# Side chain swaps in a minibinder against ferredoxin:thioredoxin reductase

The starting design was a helical minibinder of 63 residues, set against ferredoxin:thioredoxin reductase from Oceanispirochaeta. Nothing was measured in a lab: every structure and outcome came from computational prediction.

Target sequence: MGRKTREDVQLFLEAVSKKQGLILNNDKDHVDSIADGLMEMYNSLGYFNCPCREAWGDRKKDRDIICPCSYCEMDVQEYGQCYCGLFVSEDSQDKELGSIPDRRDDELYP

Starting design: DDDYKLRLFRFLYNQFKNNYLRRRRRHHHHHHDRRYFRRRFFRFFRRRGFPDDLIDFFFFLLV

Computed backbone of the complex, before any changes:
Amino acid sequence: MGRKTREDVQLFLEAVSKKQGLILNNDKDHVDSIADGLMEMYNSLGYFNCPCREAWGDRKKDRDIICPCSYCEMDVQEYGQCYCGLFVSEDSQDKELGSIPDRRDDELYP
Amino acid sequence: DDDYKLRLFRFLYNQFKNNYLRRRRRHHHHHHDRRYFRRRFFRFFRRRGFPDDLIDFFFFLLV
Repeated sequence: MGRKTREDVQLFLEAVSKKQGLILNNDKDHVDSIADGLMEMYNSLGYFNCPCREAWGDRKKDRDIICPCSYCEMDVQEYGQCYCGLFVSEDSQDKELGSIPDRRDDELYP
Repeated sequence: DDDYKLRLFRFLYNQFKNNYLRRRRRHHHHHHDRRYFRRRFFRFFRRRGFPDDLIDFFFFLLV
């Protein structure tokens, strides 16, 4: 059984932060909520798909929205946050998270 | 536990609604099919561990 725990997700997110140079949001309640979503997506689909986006359930079709998604760095730079609000710019720490435009092309959704 | 689920639901609901509205404006759909939208809404929240009765309640409030 290829299940993941919340601890596994936390380690994953910290590894992404370090490897990609991305800053995790210091709003622990929000990060915990999204991490729960990542855990549920992994246990359902077999990969850490973005919990804030619709998934095909096909790894190949979902590849651009497997965390960290292909849009994360541009969204953080442009809007101060990624779509799920996991990663933020330094200037956006401690700000209330908002809805940002979805950079993913509509044609890539189911 | 329930507090975290409700926070996650509210955040995701807003993201899903805004994304759906943006897609409607930008792209033509063959039809404004409530059944198609309902199916996507339920699949989205089911995959995130929400029970059907909760999803149904909030879908009803949305439309």

The binder met the target with its first two helices. On the first, Tyr4, Leu8 and Phe11 lay against target Asp29, Ser33 and His30, while Gln15 hydrogen-bonded to the backbone of target Tyr83. On the second, Arg40, Phe44 and Arg48 lined the target loop from Pro51 to Glu54. Each mutant was built on the best design so far, called the working design, and compared with it.

## 1. Asn18Ile

Asn18Ile, when placed in the starting design, left predicted binding about where it was. On the binder's first helix, Asn18 had hydrogen-bonded to target Ser99, whereas isoleucine simply rested against it. That bond appeared dispensable, and the swap was not kept.

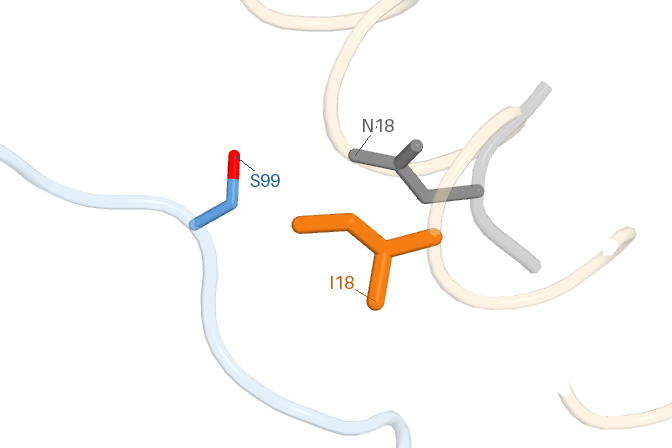
Asn18Ile beside target Ser99, with the old side chain in gray, the new one in orange and target residues in blue. Here and below, any dashes link polar atoms that lie close in one sampled model; the discussion ignores those that don't recur across predictions.

## 2. Arg48Leu

Introduced into the working design, Arg48Leu produced a gain in predicted binding. On the second helix, arginine had touched target Pro51 and hydrogen-bonded to the backbone of target Pro51 and Arg53. Leucine gave up those bonds but nestled against target Gly37, Met41 and Pro51. This largely nonpolar patch probably suited a compact hydrocarbon better than a charged group. The mutant became the working design.

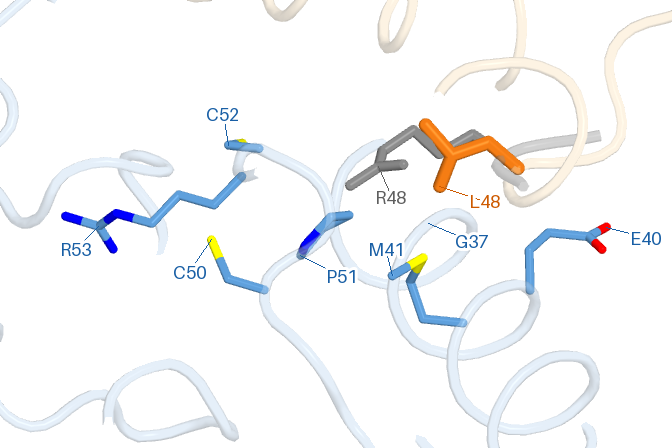
Arg48Leu with target Gly37, Met41, Pro51 and Arg53.

## 3. Lys5Arg and Phe58Tyr

With Lys5Arg and Phe58Tyr together, predicted binding was likely equal to that of the working design. Lys5, on the first helix, had formed salt bridges with target Asp36 and Glu40, and arginine retained only the one to Asp36. Binder position 58, on the third helix, made no lasting target contact with either ring. Neither swap was kept.

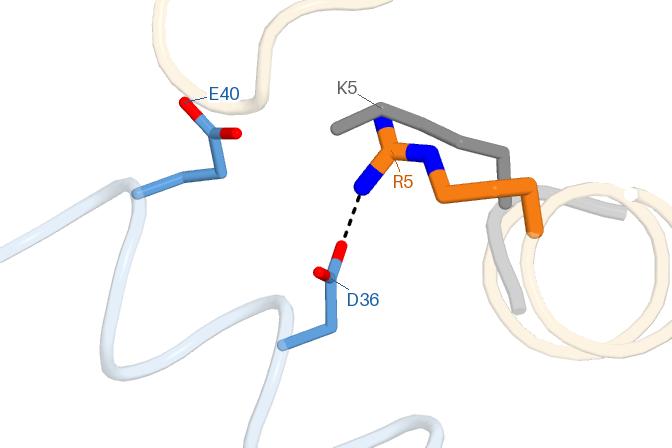
Lys5Arg near target Asp36 and Glu40.

## 4. Asn19Gln

Introducing Asn19Gln left the binder's predicted affinity essentially unchanged. Asn19 had only grazed the target from the first helix. The longer glutamine hydrogen-bonded to target Tyr83 and to the backbone of target Cys52 and Glu54, but binder Lys5 lost its salt bridges. New hydrogen bonds can bring little benefit, since polar groups must give up water to form them. The swap was set aside.

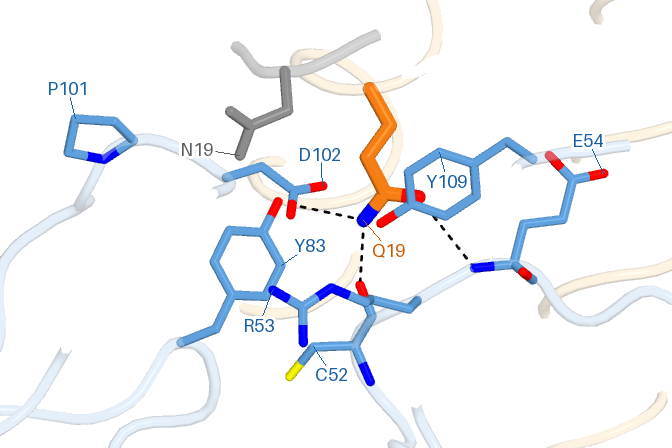
Asn19Gln among target Cys52, Arg53, Glu54, Tyr83 and Tyr109.

## 5. Leu48Met

Leu48Met, when placed in the working design, shifted predicted binding unfavorably. Methionine touched the same target residues, Gly37, Met41 and Pro51, so its contacts did not explain the loss. Leucine's branched, less flexible shape may have fitted the patch better, and it stayed.

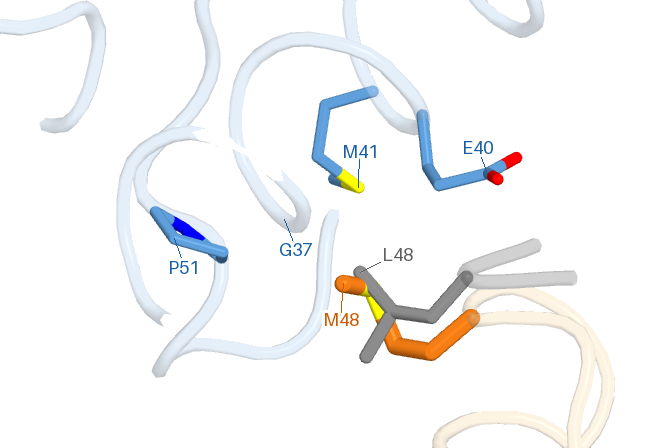
Leu48Met against target Gly37, Met41 and Pro51.

## 6. Leu48Glu

Introduced at the same position, Leu48Glu produced a loss in predicted binding. The mutant could not be placed reliably on the target, so its contacts were uncertain. A carboxylate would plausibly be unwelcome on a nonpolar patch close to the acidic target Glu40. Leucine was again retained.

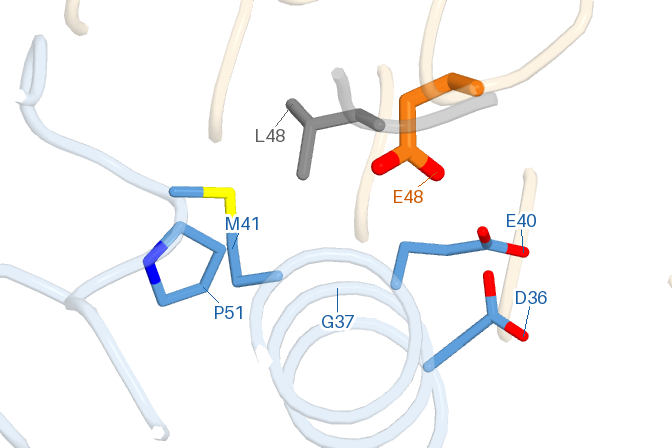
Leu48Glu laid onto the earlier design's pose, near target Gly37, Glu40, Met41 and Pro51.

## 7. Arg47Asn

With Arg47Asn, predicted binding was likely worse than that of the working design. Arg47 had reached from the second helix to hydrogen-bond with the backbone of target Ala55. Asparagine merely brushed target Glu40 and Met41, and binder Lys5 and Arg7 lost salt bridges too. The replacement was probably too short to reach the loop, and it was discarded.

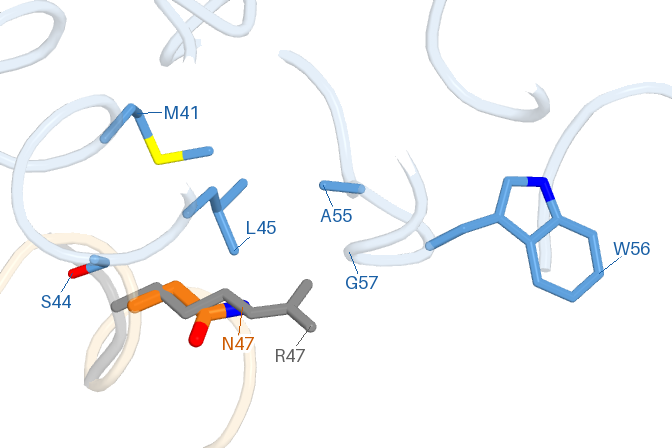
Arg47Asn with target Met41, Ser44, Ala55 and Trp56.

## 8. Gly49Arg

Introducing Gly49Arg made no appreciable difference to predicted affinity. Gly49, in the loop after the binder's second helix, had scarcely met target Glu40. Arginine leaned on that residue without forming a salt bridge, while binder Leu48 lost contact with target Pro51. Placing opposite charges close together was apparently not enough, and glycine stayed.

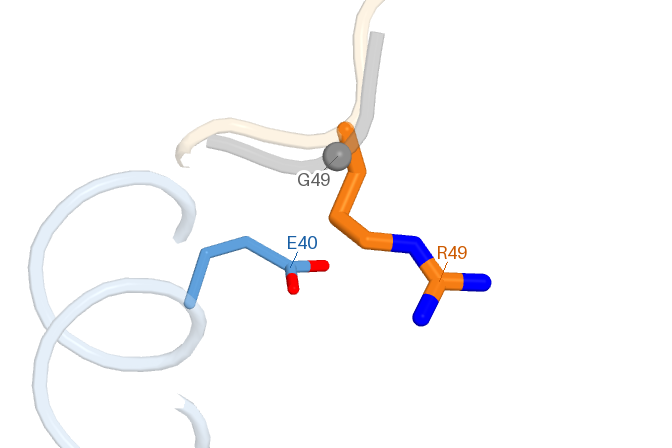
Gly49Arg beside target Glu40.

## 9. Tyr4Arg

Tyr4Arg, when placed in the working design, left predicted binding about where it was. Near the start of the first helix, tyrosine had hydrogen-bonded to target Asp32 and lain against target Ser33 and Asp36. Arginine formed salt bridges with both aspartates, but neighboring binder Lys5 lost its own. One set of charge pairs may simply have replaced another. The swap was not adopted here.

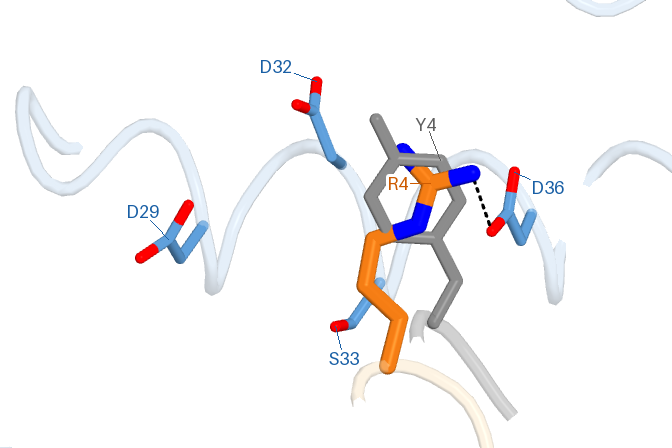
Tyr4Arg with target Asp29, Asp32, Ser33 and Asp36.

## 10. Arg7Glu and Asn19Gln

Introduced together, Arg7Glu and Asn19Gln produced no net change in predicted binding. Reversing the charge at binder position 7, on the first helix, removed a salt bridge with target Asp29, while Gln19 made the same hydrogen bonds as before. Since Asn19Gln alone had also been neutral, the Asp29 bridge seemed to matter little. Both swaps were left behind.

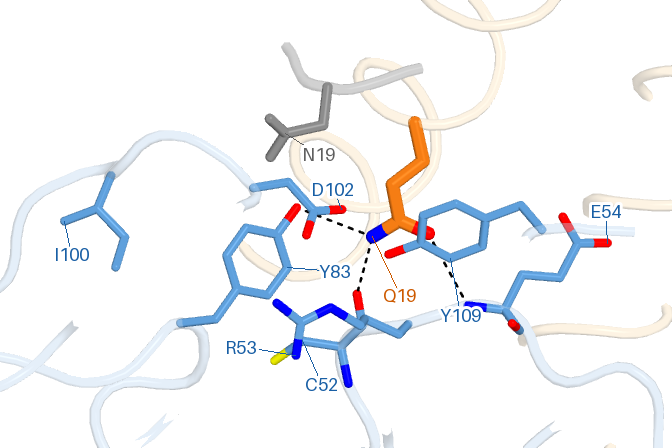
Asn19Gln with target Cys52, Glu54, Tyr83 and Tyr109.

## 11. Tyr4Arg and Gln15Tyr

With Tyr4Arg and Gln15Tyr, predicted binding was likely far better than that of the working design. Arg4 again paired with target Asp32 and Asp36. Midway along the first helix, Tyr15 preserved glutamine's contact and backbone hydrogen bond with target Tyr83, dropped the bond to target Ser99, and added packing against target Cys52. Binder Arg22 and Arg26 also engaged target Asp102 and Asp106, respectively.

Tyr4Arg alone had been neutral, which pointed to position 15 or to the combination, but Gln15Tyr was never tried alone. Both swaps entered the working design.

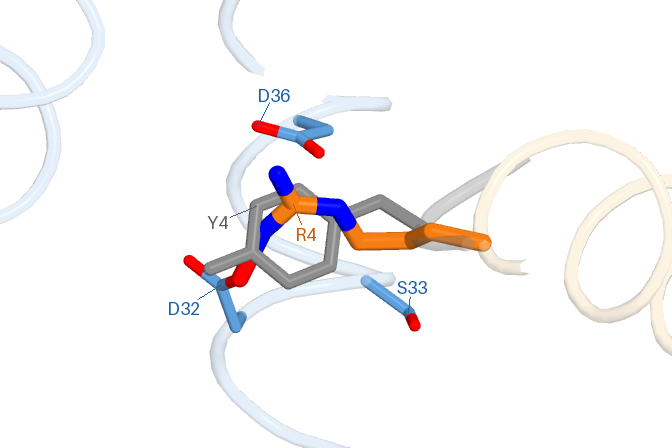
Tyr4Arg with target Asp32, Ser33 and Asp36.

## 12. Arg47Leu

Introducing Arg47Leu greatly decreased the binder's predicted affinity. By now Arg47 lay along target Ser44 and Leu45 and hydrogen-bonded to the backbone of target Ala55 and Trp56. Leucine's side chain could form no such bonds, and the binder adopted a different pose, with Leu47 against target Asp36. Together with the asparagine result, this suggested that the site needed both length and a hydrogen-bonding tip. Arginine stayed.

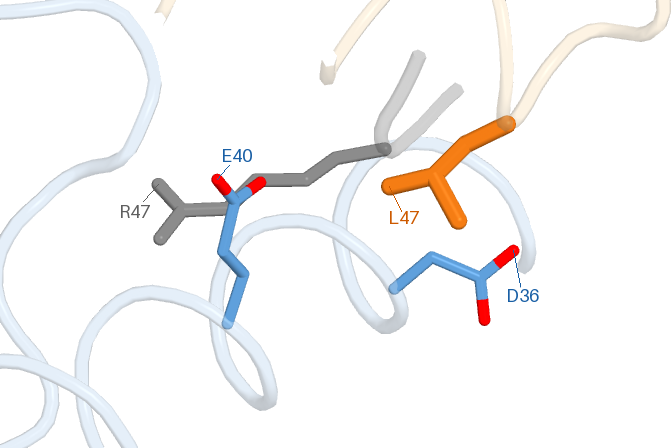
Arg47Leu near target Asp36 and Glu40, with the old binder laid onto the new pose.

## 13. Tyr15Lys

Tyr15Lys, when placed in the working design, shifted predicted binding favorably. Lysine lost the contact with target Cys52 but still lay against target Tyr83 and hydrogen-bonded to its backbone, so an aromatic ring was not required. A positive charge may have suited this acid-rich target, although the contacts alone did not account for the gain. Lys15 was carried forward.

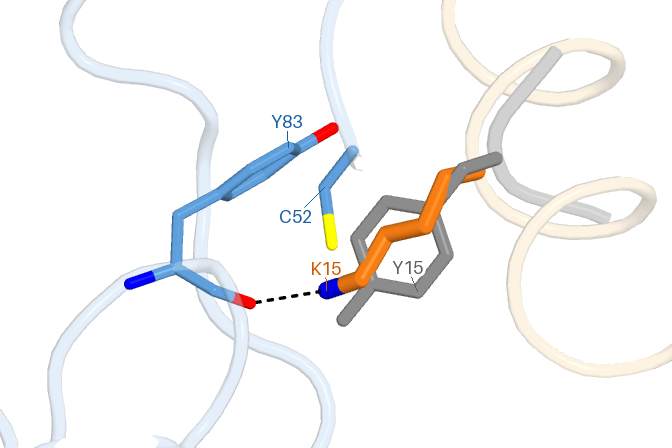
Tyr15Lys with target Cys52 and Tyr83.

## 14. Arg43Ala

Introduced into the working design, Arg43Ala produced a loss in predicted binding. Arg43, on the second helix, had formed a salt bridge with target Glu54, whereas alanine made no persistent contact. Binder Arg40 and Arg47 also lost some packing, so Arg43 may have helped seat the whole helix. The swap was rejected.

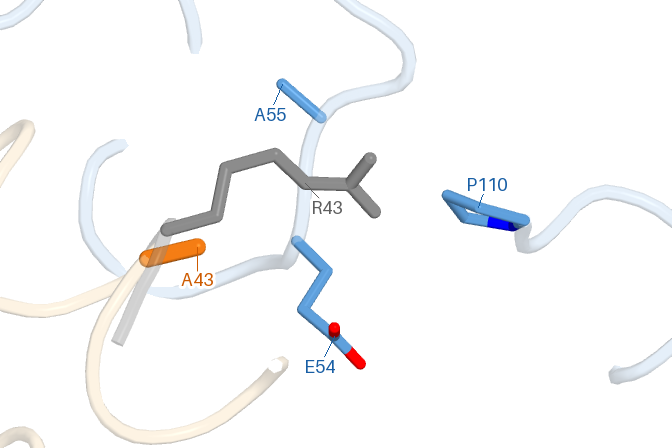
Arg43Ala near target Glu54, Ala55 and Pro110.

## 15. Lys5Arg

With Lys5Arg alone, predicted binding was likely equal to that of the working design. Lys5 no longer had a regular target partner, and arginine only skimmed target Asp36 and Glu40, while binder Arg4 lost its bridge to Asp36. Either basic residue seemed acceptable at this position, and lysine remained.

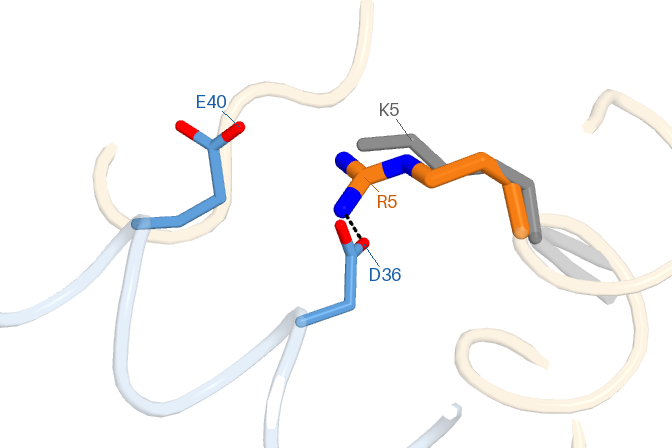
Lys5Arg beside target Asp36 and Glu40.

## 16. Arg40Ile

Introducing Arg40Ile sharply decreased the binder's predicted affinity. From the second helix, Arg40 had both packed against target Glu54 and formed a salt bridge with it. Isoleucine kept only the packing, and new contacts elsewhere did not compensate. A hydrocarbon next to that carboxylate probably crowded it without offering a countercharge. Arg40 was retained.

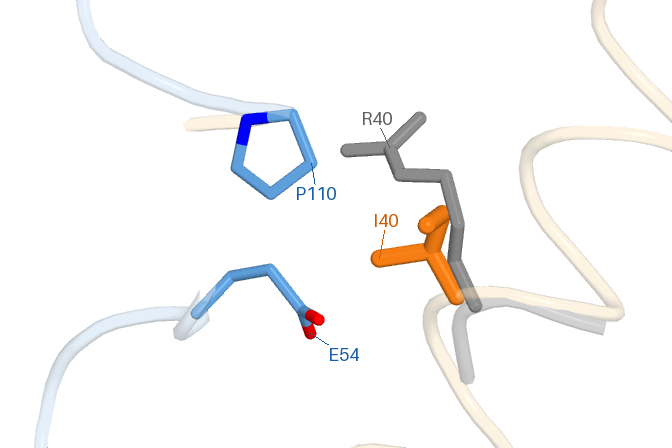
Arg40Ile with target Glu54 and Pro110.

## The final design

The best design overall was mutant 13, which differed from the start by Tyr4Arg, Gln15Lys and Arg48Leu. Its predicted binding was far better than the starting design's, and its interface was modelled with confidence.

Final design: DDDRKLRLFRFLYNKFKNNYLRRRRRHHHHHHDRRYFRRRFFRFFRRLGFPDDLIDFFFFLLV

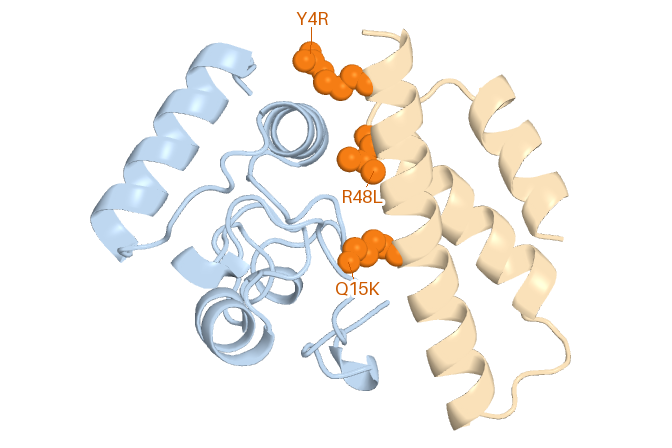
The final complex, with the target in pale blue, the binder in pale orange and side chains that differ from the start as orange spheres.

## What this target wanted from a binder

The predictions favored a second helix with arginines at binder positions 40 and 43 pairing with target Glu54, and another at 47 reaching the backbone of target Ala55 and Trp56. At binder position 48 they preferred leucine, on target Gly37, Met41 and Pro51, over arginine, methionine or glutamate.

On the first helix, they favored lysine at position 15, bonded to the backbone of target Tyr83. Arg4 complemented target Asp32 and Asp36 but brought no predicted gain alone. Binder Leu8, Phe11, Leu12, Phe16 and Phe44 supplied packing, and binder Arg22, Arg23 and Arg26 met the target around Asp106, though none of these was varied.

Swaps at binder positions 5, 7, 18, 19, 49 and 58 made little predicted difference, even when they added contacts. Above all, the predictions argued against putting an acid at binder position 48, or short or nonpolar side chains in place of the arginines at 40, 43 and 47.